# Editing a Minibinder Against UPF0102 Protein CS063_07290

The binder covered a surface of UPF0102 protein CS063_07290 built from a helical face, neighboring loops and a short stretch of strand. Arginines were spread across it, among aromatic and other nonpolar side chains. The 79-residue minibinder met this surface with two helices.

Target sequence: MNKRELGNYYEELAVQYLKEKGYRILNKNFYCRFGEIDIIAEQNKTLVFVEVKYRQSSYFGYPCEAVNYKKRQRIGRTACFYLRQYYRYEVSCRFDIIEVLEGNIHHIESAF

Starting binder sequence: DEELKRIRQESLDIFDALMQAAEDEGEREVREEARREGLSKEETKEALDVLFKIMRRVTHRAGIILKAILDEIERRARQ

All structures and binding changes described here were computed predictions, not measurements. Each step made one edit to the working design, the highest-ranked binder up to that point, and was compared with it. Edited residues always belonged to the binder, and an edit was carried forward only where stated.

## Step 1. Asp71→Lys

With Asp71→Lys, binding was predicted to be far poorer. The aspartate, on helix 2, had formed a salt bridge with target Arg88, and the variant could not be placed reliably on the target. Reversing the charge probably turned attraction into repulsion.

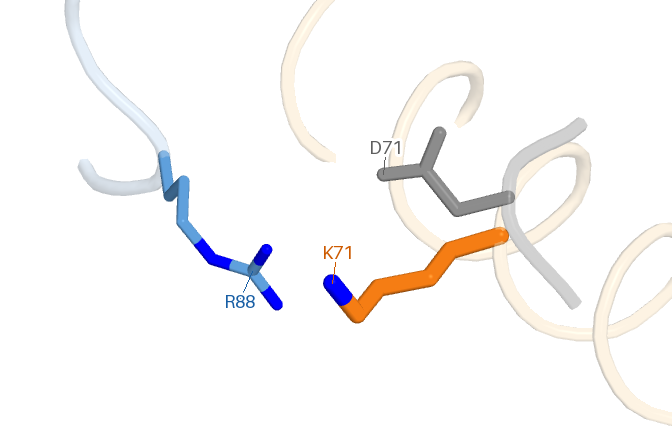
Asp71→Lys beside target Arg88, with the old side chain in gray, the new one in orange and target residues in blue. The close-ups each come from a single predicted structure, whose polar contacts are dashed; the text goes by what most predictions agree on, which may be fewer bonds.

## Step 2. Asp24→Glu

The Asp24→Glu variant was expected to bind less avidly than the working design. Both acids formed a salt bridge from helix 1 to target Arg77, so the contacts did not explain the loss.

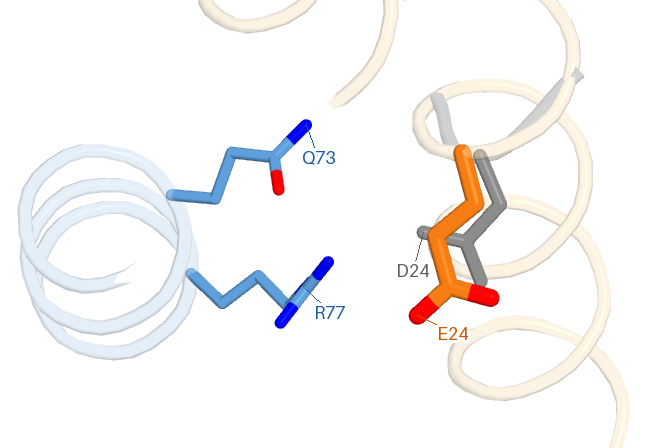
Asp24→Glu with target Gln73 and Arg77.

## Step 3. Leu12→Ala

The predicted outcome of Leu12→Ala was a loss of binding. Leucine, on helix 1, had rested against target Arg84, whereas alanine only grazed target Arg33. Binder Lys67 also lost its contact with Arg84. A methyl group was probably too short to support that arginine's long side chain.

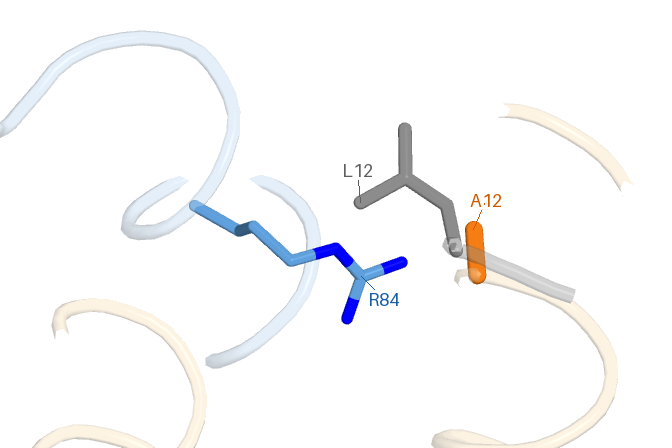
Leu12→Ala with target Arg84.

## Step 4. Arg56→Ala

With Arg56→Ala, computed binding came out far weaker. From helix 2, the arginine had lain against target Gly76, Cys80 and Phe95 and hydrogen-bonded to the Gly76 backbone. Alanine merely brushed Cys80, and binder His60 lost its hydrogen bond to the backbone of target Val91. The truncation probably left a nonpolar patch unfilled.

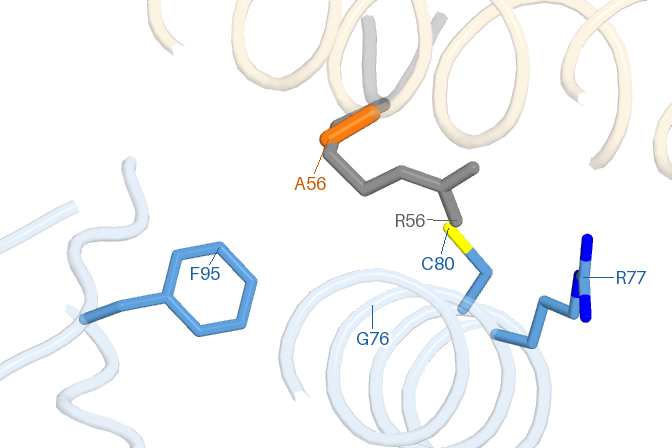
Arg56→Ala with target Gly76, Arg77, Cys80 and Phe95.

## Step 5. Leu51→Phe

Once Leu51→Phe was made, the binder was predicted to hold the target far more loosely. This helix 2 leucine had only skimmed target Tyr69, and the variant gave no dependable arrangement of the complex. A rigid ring may not have fitted there, although the contacts did not establish a cause.

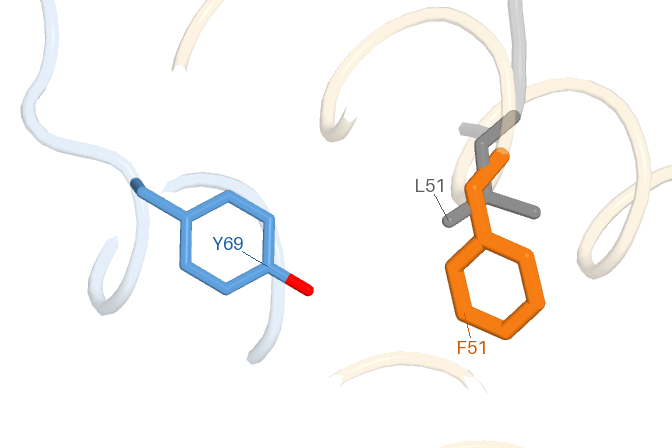
Leu51→Phe with target Tyr69.

## Step 6. Asp49→Glu

After Asp49→Glu, binding was expected to be much poorer. Aspartate had linked helix 2 to target Arg72 through a salt bridge, while the variant's placement was uncertain. Since the charge was unchanged, the result suggested that side-chain length mattered here.

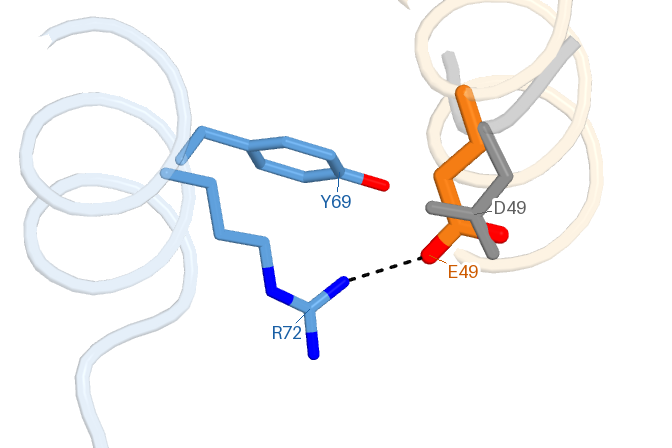
Asp49→Glu with target Tyr69 and Arg72.

## Step 7. Leu48→Trp

The Leu48→Trp variant was predicted to bind far less avidly. Leucine, on helix 2, had sat against target Tyr69, and no trustworthy complex emerged with tryptophan. Both side chains were hydrophobic, but the indole may have been too bulky for the space.

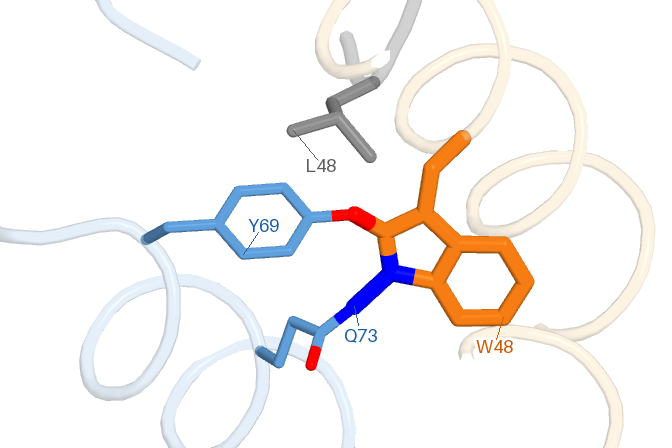
Leu48→Trp with target Tyr69 and Gln73.

## Step 8. Asp71→Ser

The computed outcome of Asp71→Ser was a large loss of binding. Neutral serine could not reproduce the salt bridge to target Arg88, and the binder's position was again unresolved. Taken with the lysine variant, this suggested that removing the acid was costly even without added repulsion.

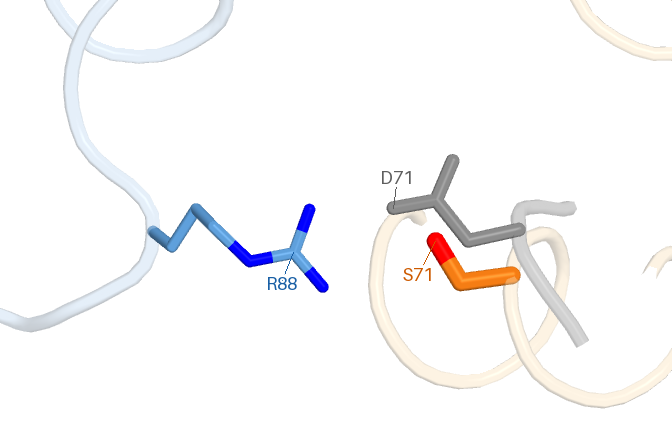
Asp71→Ser with target Arg88.

## Step 9. Arg61→Asp

With Arg61→Asp, modelled binding came out much weaker. The helix 2 arginine had lain along target Glu90 and formed a salt bridge with it. The variant had no reliable placement, plausibly because two acids would have faced each other. Even on an arginine-rich surface, the local partner appeared to set the preferred charge.

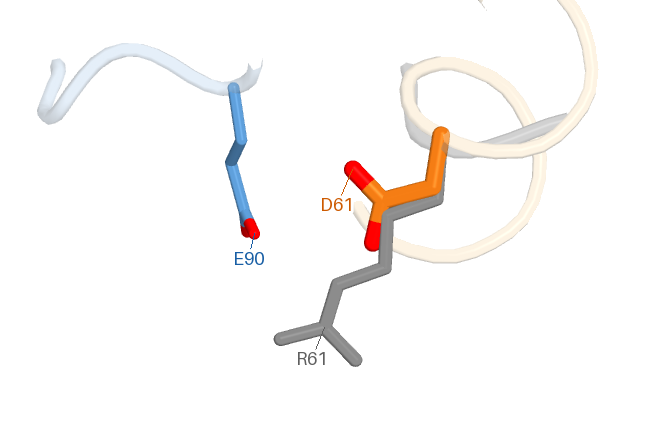
Arg61→Asp laid onto the earlier design's pose, with target Glu90.

## Step 10. Asp24→Val

Carrying Asp24→Val, the binder was expected to bind more loosely. Valine gave up the salt bridge to target Arg77 and found no lasting partner. Binder Arg56 lost its contacts with target Gly76, and binder His60 its hydrogen bond to target Val91, although a backbone hydrogen bond appeared between binder Leu48 and target Tyr69. As glutamate had also fallen short, position 24 seemed to prefer a short acid.

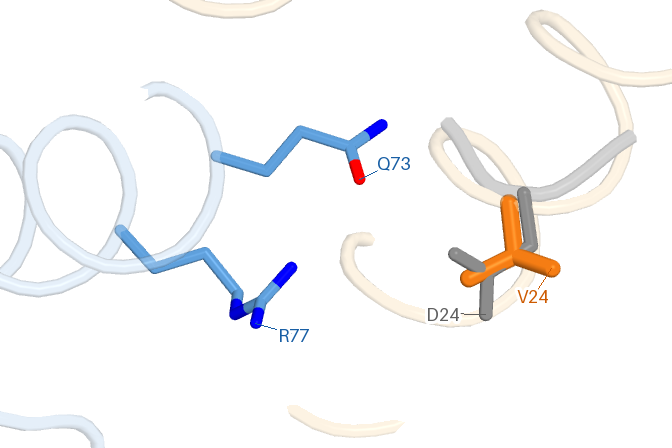
Asp24→Val with target Gln73 and Arg77.

## Step 11. Gln20→Ile

With Gln20→Ile, binding was predicted to be better. On helix 1, both residues nestled against target Phe34 and Arg77. The partners were unchanged, but a nonpolar side chain probably suited the aromatic ring and the arginine's hydrocarbon stem better than an amide did. Ile20 entered the working design.

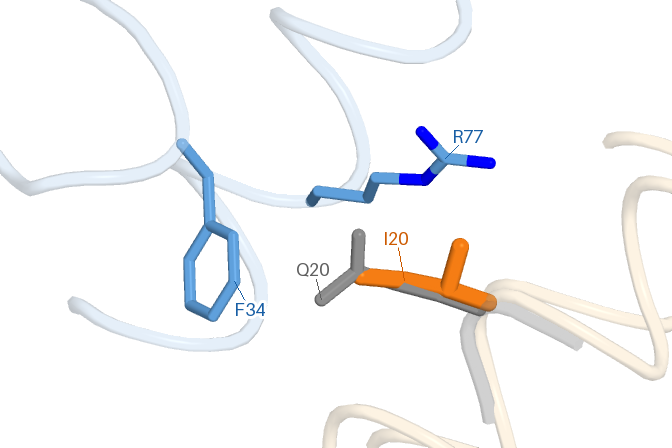
Gln20→Ile with target Phe34 and Arg77.

## Step 12. Asp16→Leu

The Asp16→Leu variant was expected to bind much less avidly than the new working design. One helical turn from Ile20, the aspartate had formed salt bridges with target Arg33 and Arg84 while touching Phe34. The variant could not be positioned with confidence, probably because leucine offered those arginines no countercharge.

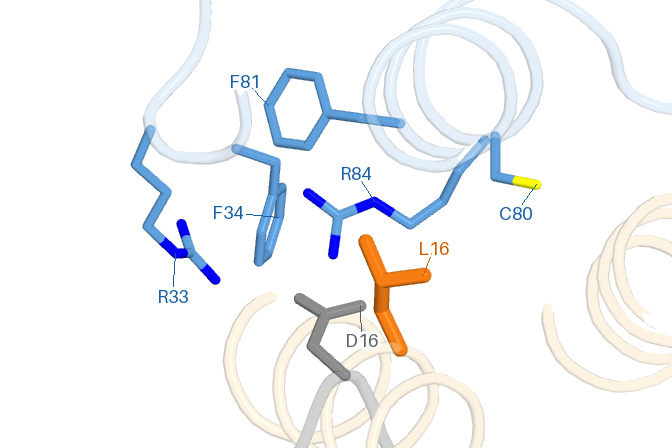
Asp16→Leu with target Arg33, Phe34, Cys80, Phe81 and Arg84.

## Step 13. Glu23→Gln

The predicted result of Glu23→Gln was a loss of binding. The helix 1 glutamate had leaned on target Arg77 and paired with its charge, whereas glutamine made only a hydrogen bond to it. Binder Arg56 also lost its contacts with target Gly76. The two side chains were similar in size, which pointed to charge as the cause.

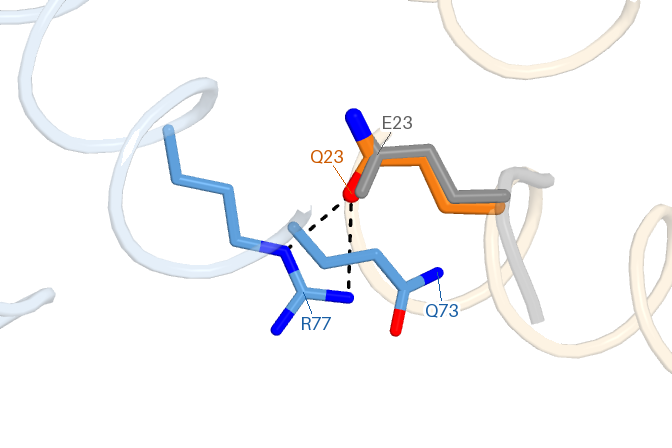
Glu23→Gln with target Gln73 and Arg77.

## Step 14. Arg57→Pro

With Arg57→Pro, computed binding came out far weaker. Arginine had formed a salt bridge with target Glu90, while proline made no persistent contact. Binder Leu12, Phe52 and Arg56 also lost contact with target Arg84, Gly76 and Cys80, respectively. Lacking a backbone amide hydrogen, proline probably distorted helix 2.

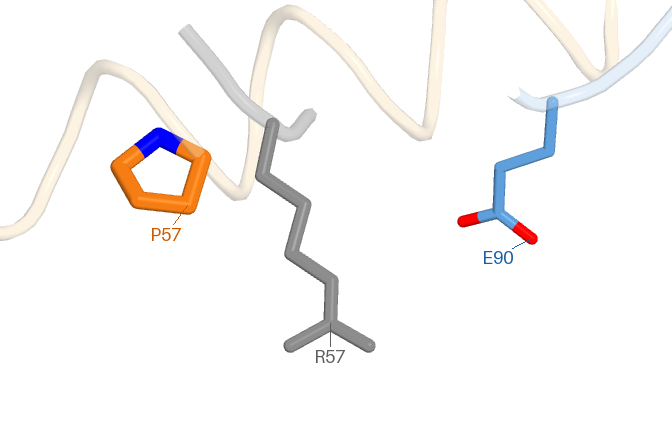
Arg57→Pro with target Glu90.

## Step 15. Lys67→Asn

Once Lys67→Asn was made, the binder was predicted to bind more tightly. The helix 2 lysine had touched target Arg84 and hydrogen-bonded to its backbone, but sat near the like charge of target Arg88. Asparagine kept the hydrogen bond and settled against Arg88, probably relieving repulsion.

Elsewhere, binder Phe15 met target Arg84, binder Arg8 approached Arg88, and binder Phe52 exchanged target Arg72 and Gly76 for Tyr69. Binder Glu23 lost its packing against target Arg77. Asn67 was carried forward with Ile20.

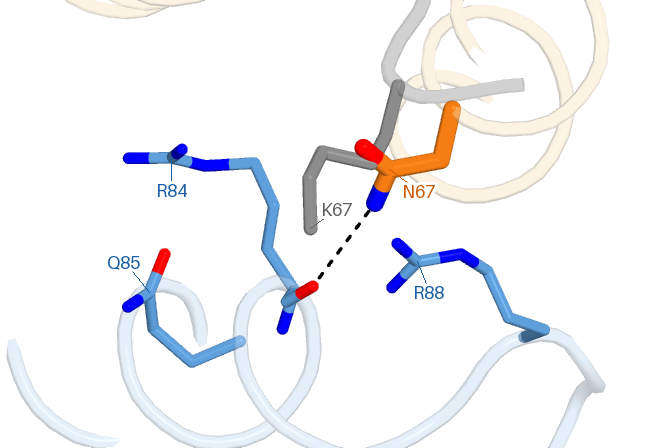
Lys67→Asn with target Arg84, Gln85 and Arg88.

## Step 16. Gln9→Lys

After Gln9→Lys, binding was expected to be comparable. Neither side chain made a sustained target contact from this helix 1 position, which probably explained why the added charge was tolerated. The working design kept glutamine.

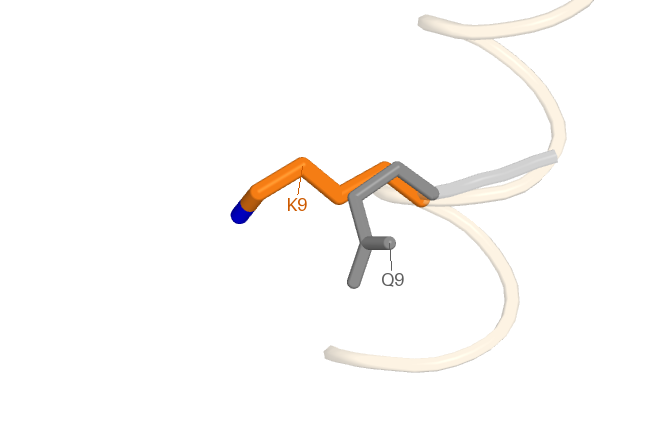
Gln9→Lys, with no target residue close enough to be drawn.

## Step 17. Phe15→Pro

The Phe15→Pro variant was predicted to bind far less avidly. The ring's contact with target Arg84 disappeared. Binder Thr59 also parted from target Cys80, and binder His60 lost its packing against target Glu90 and its hydrogen bond to Val91. New contacts from binder Met19 to target Arg77 and from binder Lys45 to target Arg72 did not compensate. Proline probably bent helix 1 and disturbed the seating of both helices.

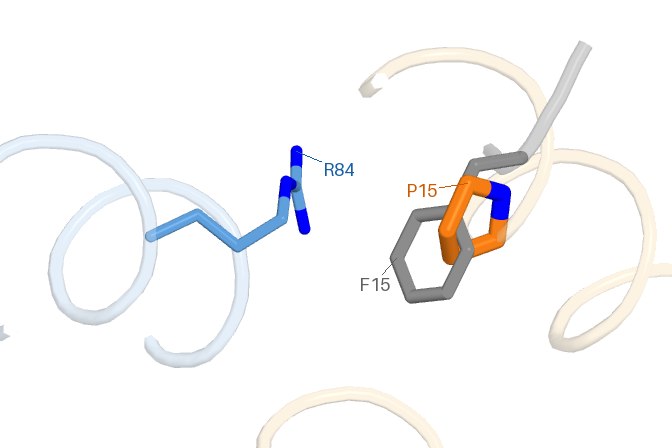
Phe15→Pro with target Arg84.

## Step 18. Arg8→Tyr

The computed outcome of Arg8→Tyr was essentially no change in binding. Tyrosine removed a helix 1 positive charge near target Arg88 but gained no stable partner. Binder Glu23 regained its packing against target Arg77, and binder Phe52 returned from target Tyr69 to Arg72 and Gly76. Any repulsion at position 8 seemed minor, and arginine stayed.

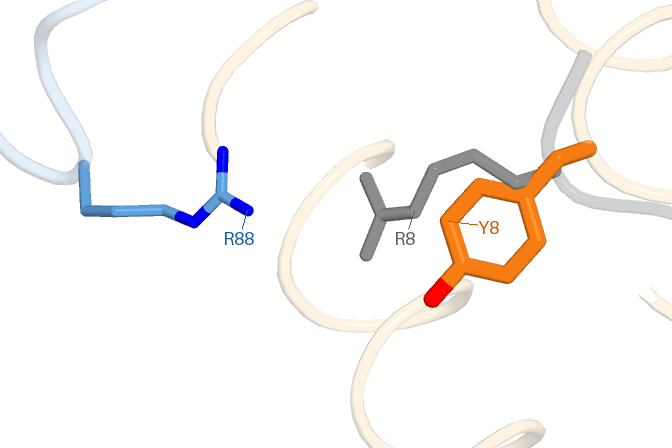
Arg8→Tyr with target Arg88.

## Step 19. Arg56→Phe

With Arg56→Phe, predicted binding came out stronger. In the working design, arginine touched target Gly76, Cys80 and Phe95 but no longer made its hydrogen bond. Phenylalanine kept those neighbors and added target Ala79, Leu83 and Cys93. Binder Phe52 gained contacts with target Arg72, Gly76 and Phe95, while binder Phe15 left target Arg84 and binder His60 lost its hydrogen bond to target Val91.

Together with the alanine result, this suggested that the patch needed bulk and preferred it nonpolar. Phe56 was kept.

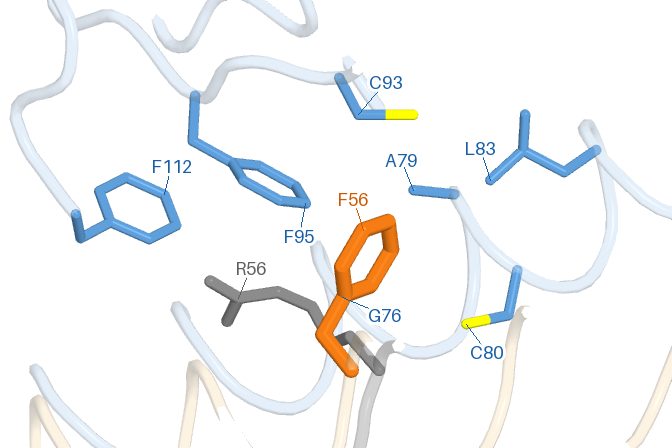
Arg56→Phe with target Gly76, Ala79, Cys80, Leu83, Cys93, Phe95 and Phe112.

## The final design

The best design of the series combined Gln20→Ile, Lys67→Asn and Arg56→Phe. Its predicted binding was far better than that of the starting design, and its interface was modelled with confidence.

Final binder sequence: DEELKRIRQESLDIFDALMIAAEDEGEREVREEARREGLSKEETKEALDVLFKIMFRVTHRAGIILNAILDEIERRARQ

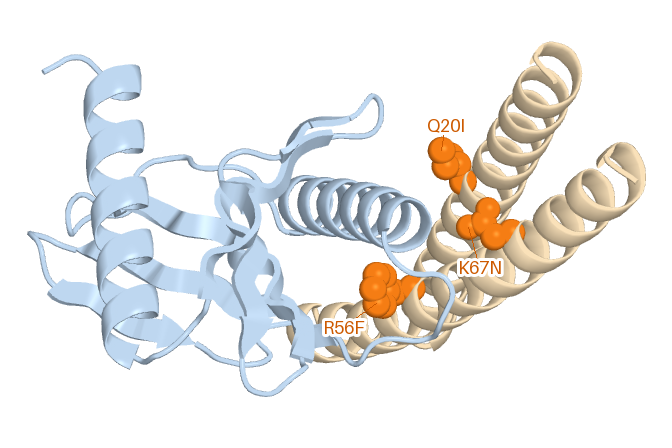
The final complex, with the target in pale blue, the binder in pale orange and the side chains that differ from the start as orange spheres.

## What the target wanted from a binder

The predictions favored a nonpolar center. Binder Phe56 covered the patch around target Cys80 and Phe95, alongside binder Phe52, which was never varied. Moderately sized aliphatic residues suited the flanks, with binder Ile20 against target Phe34 and Arg77, Leu12 against target Arg84, and Leu48 against target Tyr69.

Around that center, they favored matched charges. Binder Asp16 paired with target Arg33 and Arg84, Glu23 and Asp24 with target Arg77, Asp49 with target Arg72, and Asp71 with target Arg88. Binder Arg61 complemented target Glu90, and neutral asparagine was preferred to lysine at position 67.

They disfavored removing or reversing those paired charges, lengthening the aspartates at binder positions 24 and 49, trimming positions 12 and 56 to alanine, placing bulky rings at 48 and 51, and putting proline into either helix.